The target is an integron gene cassette protein from Alphaproteobacteria.

Target sequence: MADYYTHFSCLLDVGAPEIAARAVDLYLHLQDEDQESAEPQWHGFDVSRINEPGRSLLWIHSEDSGDVENVVAFVLRCAEEFDLTGLWGFTYSHSCSRPRIDAFGGGAQVLDLGARKSIGWMDAAHWLQAALQGIDPDE

Starting binder sequence: SLNRIYSMREILREMRRLGSDKEKLLRYLDELAEEYKEYGEKNPNRKIIVDYMLDNVKRLRRKVERR

Predicted structure:
């Protein structure tokens, strides 16, 4: 029996402590909506505030395993709700409790919060396949 | 038709399976873009993530087309 993991731990600066409080409230509200949904959408990550001088940071992390696209969806929703700007991104890993083929890797995502768009991403397996095919893996 | 959002990992895995066949890759990405558009019309509350995924698919298509 093998367990597959996606892990991450990152910070999002929302600019002000009252906005951070509102963002946690938004996360909890979205969780409540999922309880009534046949198709839950806001799972695979946890959101809390950390004890730090500015108190404007959200800690976004996986538990046992995570969902990268749901984190992106939440951060984009925060960008819309709170008019966030600037570049933001995070890294994540893929692993397994056993040495399964194609189970290990990871990547990164970078967003322009103001434009609500991806700037770019990388994925280790995709990078490797391109290199092995003789294609420039950084294009 | 889509019943959920495919992750970037799932999309990239399918592209790896198709290999270096440029025409198959472009057809896959075009079909995927159409499926996301339909999903977004059926699920307007998910517009933000759908637009994000469509932008990613469009970027992948440009990379494949340049090969």
């Amino acid at each position: 029996m093998a367990d597959y993991y996606t892990h991450f731990s990152c910070l999002l600066d929302v600019g002000a402590p009252e906005i951070a409080a509102r963002a946690v409230d938004l996360y909890l509200h979205l969780q409540d909506e999922d309880q009534e949904s046949a198709e839950p959408q806001w799972h695979g990550f946890d959101v809390s505030r950390i004890n730090e001088p500015g108190r404007s940071l959200l800690w976004i992390h996986s538990e046992d395993s995570g969902d990268v696209e749901n984190v992106v969806a939440f951060v984009l929703r925060c960008a819309e709700e709170f008019d966030l700007t600037g570049l933001w991104g995070f890294t994540y890993s893929h692993s397994c409790s056993r040495p399964r083929i194609d189970a290990f890797g990871g990547g990164a995502q970078v967003l322009d919060l103001g434009a609500r768009k991806s700037i770019g991403w990388m994925d280790a397996a995709h990078w490797l396949q391109a290199a092995l095919q003789g294609i420039d893996p950084d294009e | 038709s889509l019943n959920r959002i495919y992750s970037m990992r799932e999309i990239l895995r399918e592209m790896r399976r198709l290999g270096s066949d440029k025409e198959k890759l472009l057809r896959y990405l075009d079909e995927l873009a159409e499926e996301y558009k339909e999903y977004g019309e059926k699920n307007p509350n998910r517009k933000i993530i759908v637009d994000y995924m469509l932008d990613n698919v469009k970027r992948l298509r440009r990379k494949v087309e340049r090969r």

All structures and binding outcomes below are computed predictions, not measurements.

## Variant 1

The starting binder, the first parent, receives Arg16Leu, Asn56Phe and Lys63Pro. Its Arg16, in helix 1, rests against target Gln129. In helix 3, Asn56 grazes target Ser118 and Trp121, and Lys63 meets target Glu139.

With these mutations, the binder is expected to bind less tightly, and the parent is retained. No reliable bound structure emerges. Proline may disrupt helix 3, but its effect cannot be separated from the others.

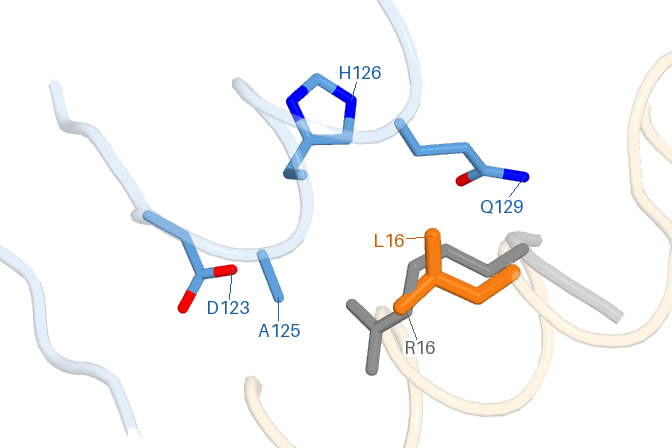
Arg16Leu, with the old side chain in gray, the new one in orange, and target Asp123, Ala125, His126 and Gln129 in blue. Dashes in these pictures mark polar contacts in a single prediction; some don't hold up in repeat predictions, and the text doesn't count them.

## Variant 2

Arg46Met replaces a binder loop residue that hydrogen-bonds to target Gln41, and Asn56Thr alters the light contact with target Ser118 and Trp121.

The pair severely compromises predicted affinity and is discarded. The binder cannot be placed with confidence. Methionine cannot reproduce arginine's hydrogen bond, and β-branched threonine suits helices poorly, so either could contribute.

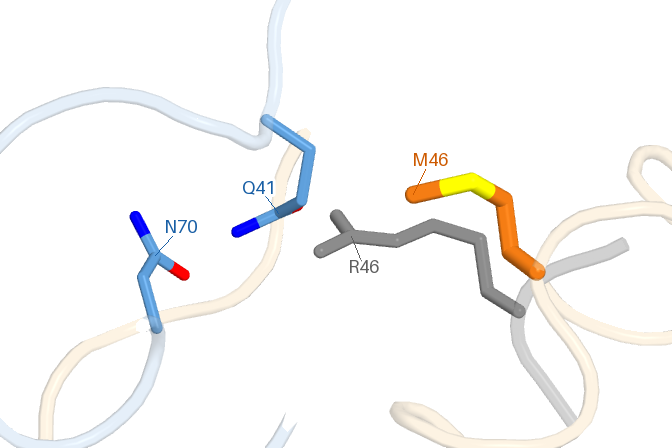
Arg46Met beside target Gln41 and Asn70.

## Variant 3

Asn3Arg changes a residue in the binder's N-terminal loop that only brushes target Glu39.

With Asn3Arg, the modelled complex seems more tightly bound, and this variant becomes the parent. Arg3 remains at the margin, so its own contacts do not explain the gain. Elsewhere, binder Arg13 gains a hydrogen bond to the backbone of target Asp102, and binder Arg16 a salt bridge to target Asp123. Longer-range attraction to the target's acidic residues may help.

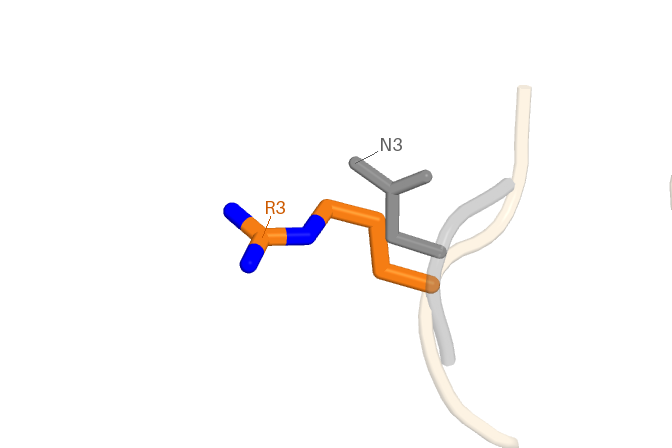
Asn3Arg, with no target residue near enough to be drawn.

## Variant 4

Tyr39Asn, Tyr52Gln and Met53Arg are combined. Binder Tyr39, in helix 2, has no persistent target contact. In helix 3, Tyr52 lies against target Val72, Leu76, Leu111, Lys117 and Ser118 and hydrogen-bonds to Gln109, while binder Met53 touches target Glu69.

Following these mutations, predicted binding is greatly reduced, and the parent stands. No dependable binding mode results. Loss of the binder's Tyr52 ring is a plausible cause, although not isolated here, since glutamine would cover that largely hydrophobic patch poorly.

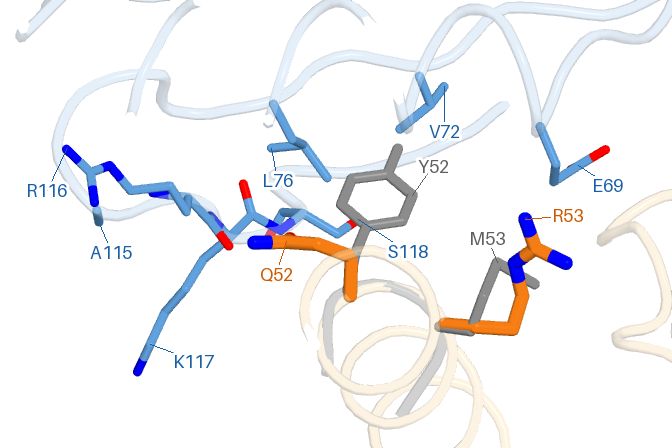
Tyr52Gln and Met53Arg, overlaid on the parent's pose, near target Glu69, Val72, Leu76 and Ser118.

## Variant 5

This variant carries Leu12Met, Arg46Gln and Asp55Leu. Binder Leu12, in helix 1, sits against target Trp121, Asp123 and His126. Binder Arg46 hydrogen-bonds to target Gln41, and Asp55, in helix 3, skims target Lys117 and Ser118.

With all three, the binder is expected to bind far less tightly, and none is kept. The bound arrangement is uncertain, leaving no new contacts to explain the loss. Flexible methionine may fill the leucine site less well.

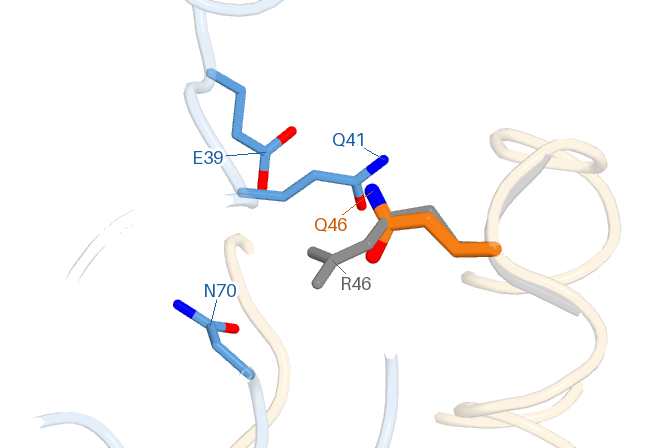
Arg46Gln, overlaid on the parent's pose, near target Glu39, Gln41 and Asn70.

## Variant 6

The mutations are Tyr6Phe, Arg9Ser and Arg16Val. Binder loop residue Tyr6 grazes target Glu69. Arg9, in helix 1, contacts target His94 and hydrogen-bonds to the Ala103 backbone. Binder Arg16 forms salt bridges with target Asp102 and Asp123 and touches Ala125 and Gln129.

The combination compromises predicted affinity and is dropped. Ser9 hydrogen-bonds to target His94, while Val16 touches target His126 and Gln129 but cannot form salt bridges. Removing two positive charges near an acidic surface may account for the decline.

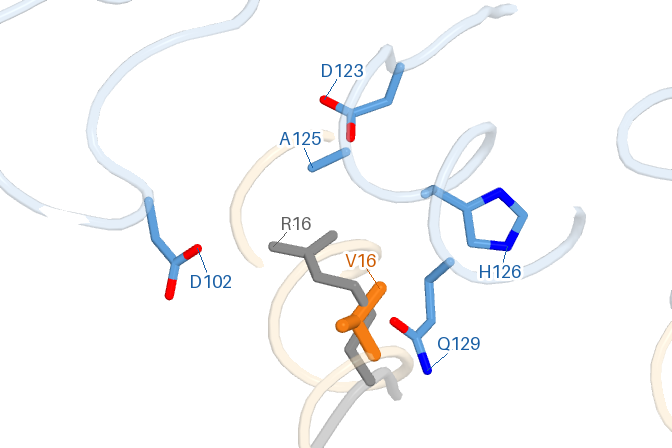
Arg16Val with target Asp102, Asp123, His126 and Gln129.

## Variant 7

Asn56Thr and Lys63Thr both fall in binder helix 3. In the parent, Asn56 hydrogen-bonds to target Ser118, and Lys63 to the backbone of target Glu139.

With both threonines, the modelled complex seems much more loosely bound, so the parent stays. Thr56 loses its hydrogen bond and merely brushes target Trp121, while Thr63 bonds to target His126. Two β-branched residues may strain the helix. Asn56Thr also appears in variant 2, which casts suspicion on it without isolating it.

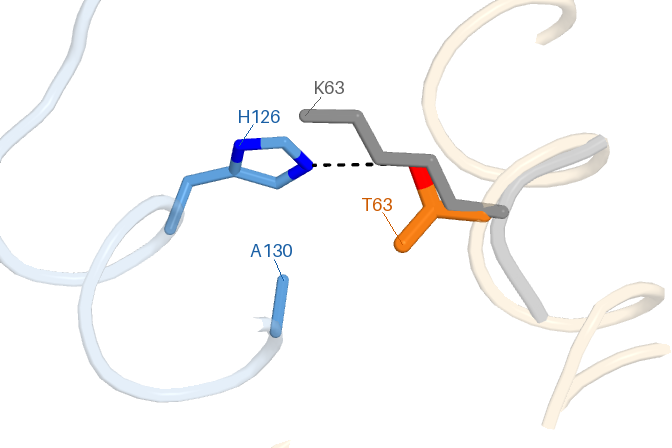
Lys63Thr near target His126 and Ala130, with the parent overlaid on the variant's pose.

## Variant 8

Lys63Gln alone replaces the binder lysine that lies against target Glu139 and bonds to its backbone.

Following Lys63Gln, predicted binding is reduced, and the parent is unchanged. Gln63 keeps those contacts and adds a hydrogen bond to target His126, but binder Arg16 loses its salt bridge to target Asp123. In this parent, the new bond may not offset the lost charge and the shifts elsewhere.

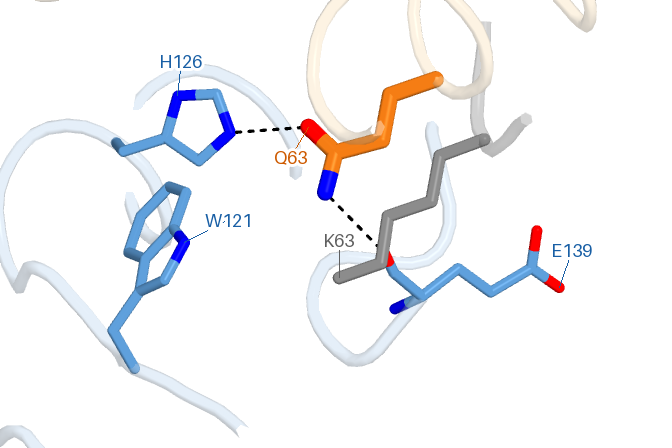
Lys63Gln with target Trp121, His126 and Glu139.

## Variant 9

Arg16Trp replaces the helix 1 arginine that pairs with target Asp102 and Asp123 and touches Ala125 and Gln129.

The mutation compromises predicted affinity and is not kept. Trp16 hydrogen-bonds to target Gln129 and reaches Gln133, but the salt bridges disappear. Like the leucine and valine variants, this suggests that a positive charge suits the acidic neighbourhood better than a hydrophobic side chain.

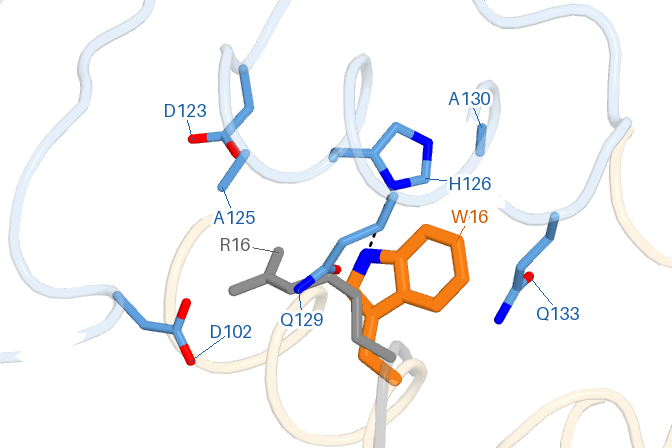
Arg16Trp among target Asp102, Asp123, Gln129 and Gln133.

## Variant 10

Asn56Arg lengthens the helix 3 side chain that hydrogen-bonds to target Ser118.

With Asn56Arg, the computed complex seems far more loosely bound, and asparagine is retained. Arg56 still bonds to target Ser118 and now lies against Trp121, so local contacts do not explain the drop. Binder Arg13 loses its bonds to target Asp102, hinting that the extra bulk shifts how the binder sits.

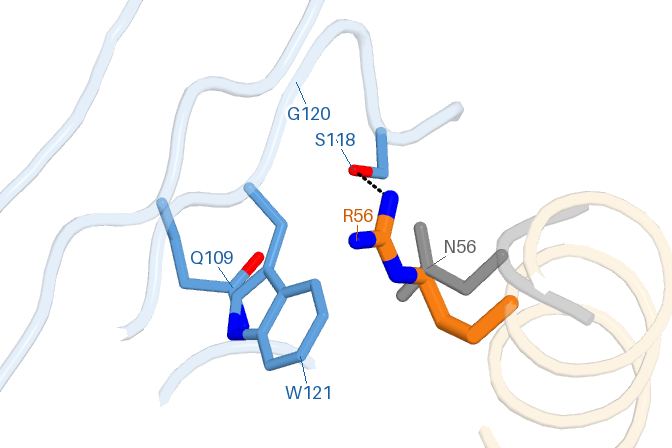
Asn56Arg with target Gln109, Ser118, Gly120 and Trp121.

## Variant 11

Arg13Lys and Arg46Lys both conserve charge. Binder Arg13, in helix 1, engages target Asp102 through a salt bridge and a hydrogen bond to its backbone. Binder Arg46 hydrogen-bonds to target Gln41.

Following these mutations, predicted binding is enhanced, and both pass into the new parent. Lys13 makes no lasting contact, whereas Lys46 touches target Gln41 and bonds to the Glu39 backbone. Binder Met8 gains contact with target Glu69, and binder Ile48 with target Ala73 and Arg77. Better seating on this target helix may outweigh the lost salt bridges, which include those of binder Arg16. Neither mutation can be credited alone.

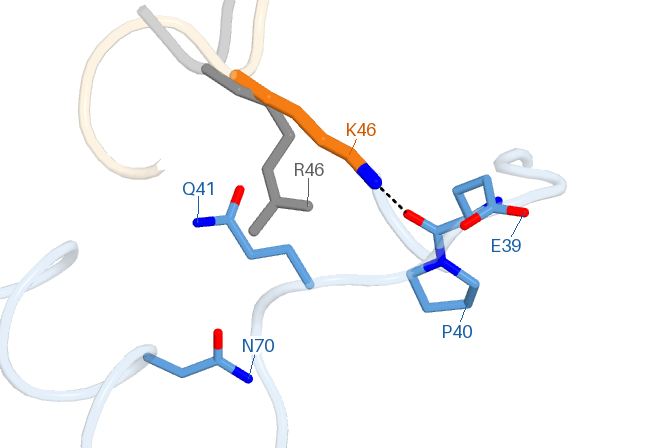
Arg46Lys beside target Glu39, Pro40, Gln41 and Asn70.

## Variant 12

Glu35Gly and Tyr36Phe accompany Lys63Gln. Binder Glu35 and Tyr36, in helix 2, have no stable target contacts, and Lys63 bonds to the backbone of target Glu139.

With these mutations, the binder is expected to bind more tightly and becomes the parent. Gly35 and Phe36 stay off the interface, and Gln63 hydrogen-bonds to target His126. Binder Tyr39, Met53 and Arg59 gain contacts with target Glu39, Glu69 and Trp121, respectively. Because Lys63Gln alone is unfavorable in variant 8, the gain may reflect an adjustment of helix 2 or the changed parent.

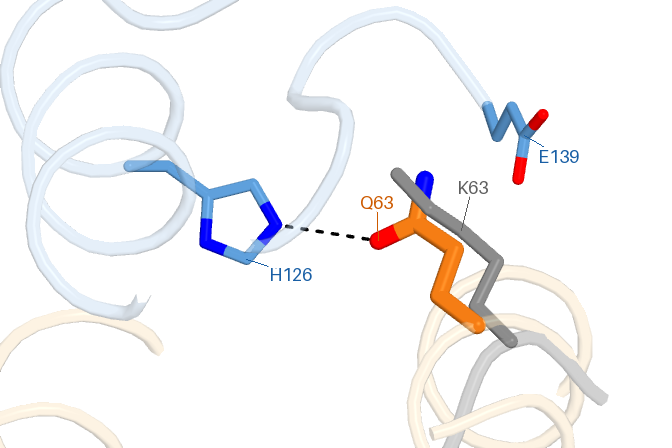
Lys63Gln with target His126 and Glu139.

## Variant 13

Leu60Trp and Gln63His place aromatic rings in binder helix 3, where Leu60 rests on target Trp121 and Gln63 hydrogen-bonds to target His126.

The pair sharply compromises predicted affinity and is rejected. Trp60 still meets target Trp121, while His63 touches target His126 but bonds instead to the Glu139 backbone. Binder Tyr39 and Met53 lose their contacts with target Glu39 and Glu69, so the larger rings may tilt the binder.

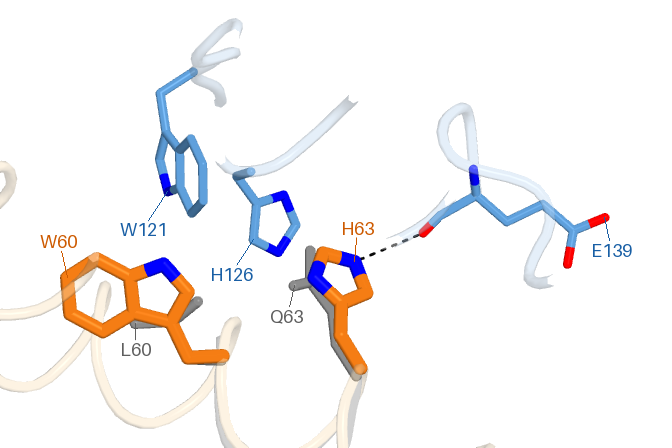
Leu60Trp and Gln63His with target Trp121, His126 and Glu139.

## Variant 14

Arg3Pro and Arg66Lys alter opposite ends of the binder, where Arg3 and Arg66 lightly touch target Glu39 and Glu139, respectively.

With both mutations, the modelled complex seems more loosely bound, and the parent is kept. Neither new residue holds a target contact, and binder Met53 leaves target Glu69. Losing the charge at position 3 would fit the result of variant 3, though Arg66Lys may contribute.

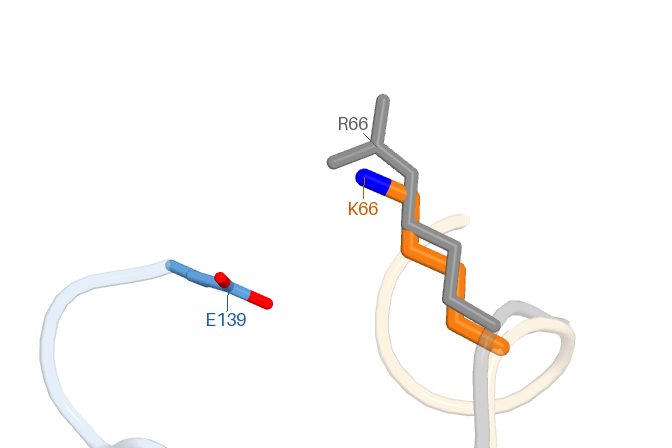
Arg66Lys near target Glu139.

## Variant 15

Arg9Leu and Arg59Leu replace binder arginines that lie against target His94 and Trp121, respectively.

Following these mutations, predicted binding is greatly reduced, and neither is adopted. No trustworthy bound structure is obtained. Leucine may lack the reach to meet these rings, and the lost charges could weaken attraction to the acidic site.

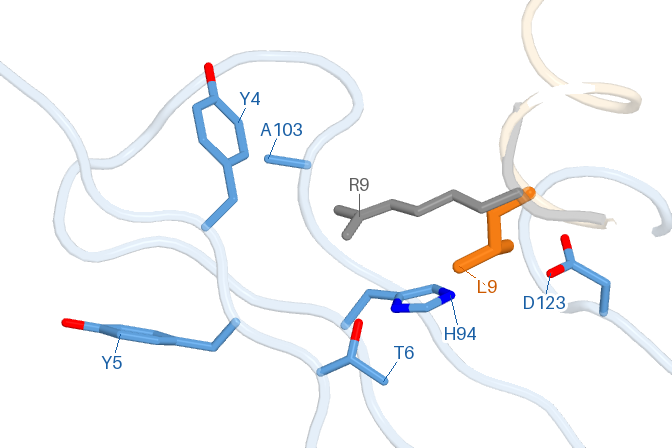
Arg9Leu, overlaid on the parent's pose, near target Tyr5, His94, Ala103 and Asp123.

## Variant 16

Arg9His is paired with Ile49Trp. Binder Arg9 contacts target His94, and Ile49, in helix 3, sits against target Glu69 and Ala73.

With this pair, the binder is expected to bind far less tightly, and the parent remains. Both new residues keep their predecessors' partners, and His9 adds a hydrogen bond to target His94. However, binder Tyr39 and Arg59 no longer rest on target Glu39 and Trp121. Tryptophan's bulk may displace the binder, or the lost charge may matter.

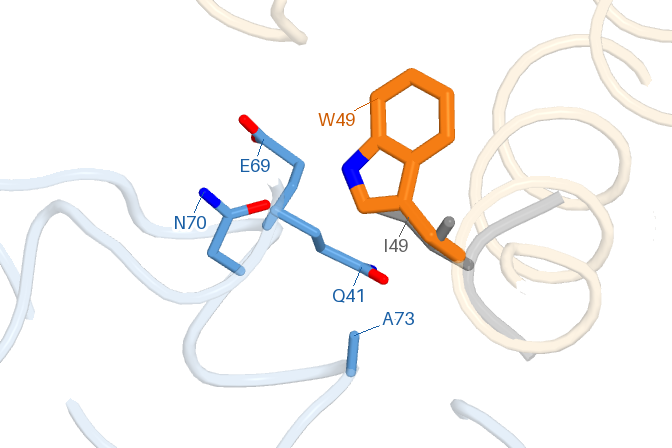
Ile49Trp with target Gln41, Glu69, Asn70 and Ala73.

## Final design and target preferences

The best design is variant 12, which carries Asn3Arg, Arg13Lys, Glu35Gly, Tyr36Phe, Arg46Lys and Lys63Gln. Its interface is confidently modelled, and its predicted binding is far stronger than that of the starting binder.

Final binder sequence: SLRRIYSMREILKEMRRLGSDKEKLLRYLDELAEGFKEYGEKNPNKKIIVDYMLDNVKRLRRQVERR

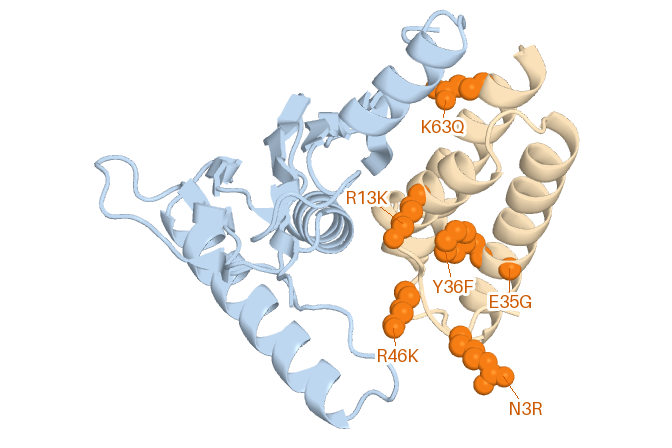
The whole final complex, with the target in pale blue, the binder in pale orange and side chains that differ from the start as orange spheres.

The predictions favor a hydrophobic centre. Binder Met8, Leu12 and Leu60 gather around target Trp121, joined by a hydrogen bond from binder Asn56. Binder Ile48, Ile49 and Tyr52 cover the target helix from Glu69 to Arg77, and the tyrosine also bonds to target Gln109.

Around this centre, they favor positive side chains on the binder: Arg3 near target Glu39, Lys46 at that residue's backbone, Arg9 on target His94, Arg16 paired with target Asp102, and Arg59 on target Trp121. Binder Gln63, bonded to target His126, is favored only in combination with other changes.

The predictions argue most directly against tryptophan at binder position 16 and arginine at 56. Combined mutations also suggest avoiding tryptophan at 49 or 60, loss of the ring at 52, loss of arginine at 9 or 59, and threonine or proline at the tested helix 3 positions.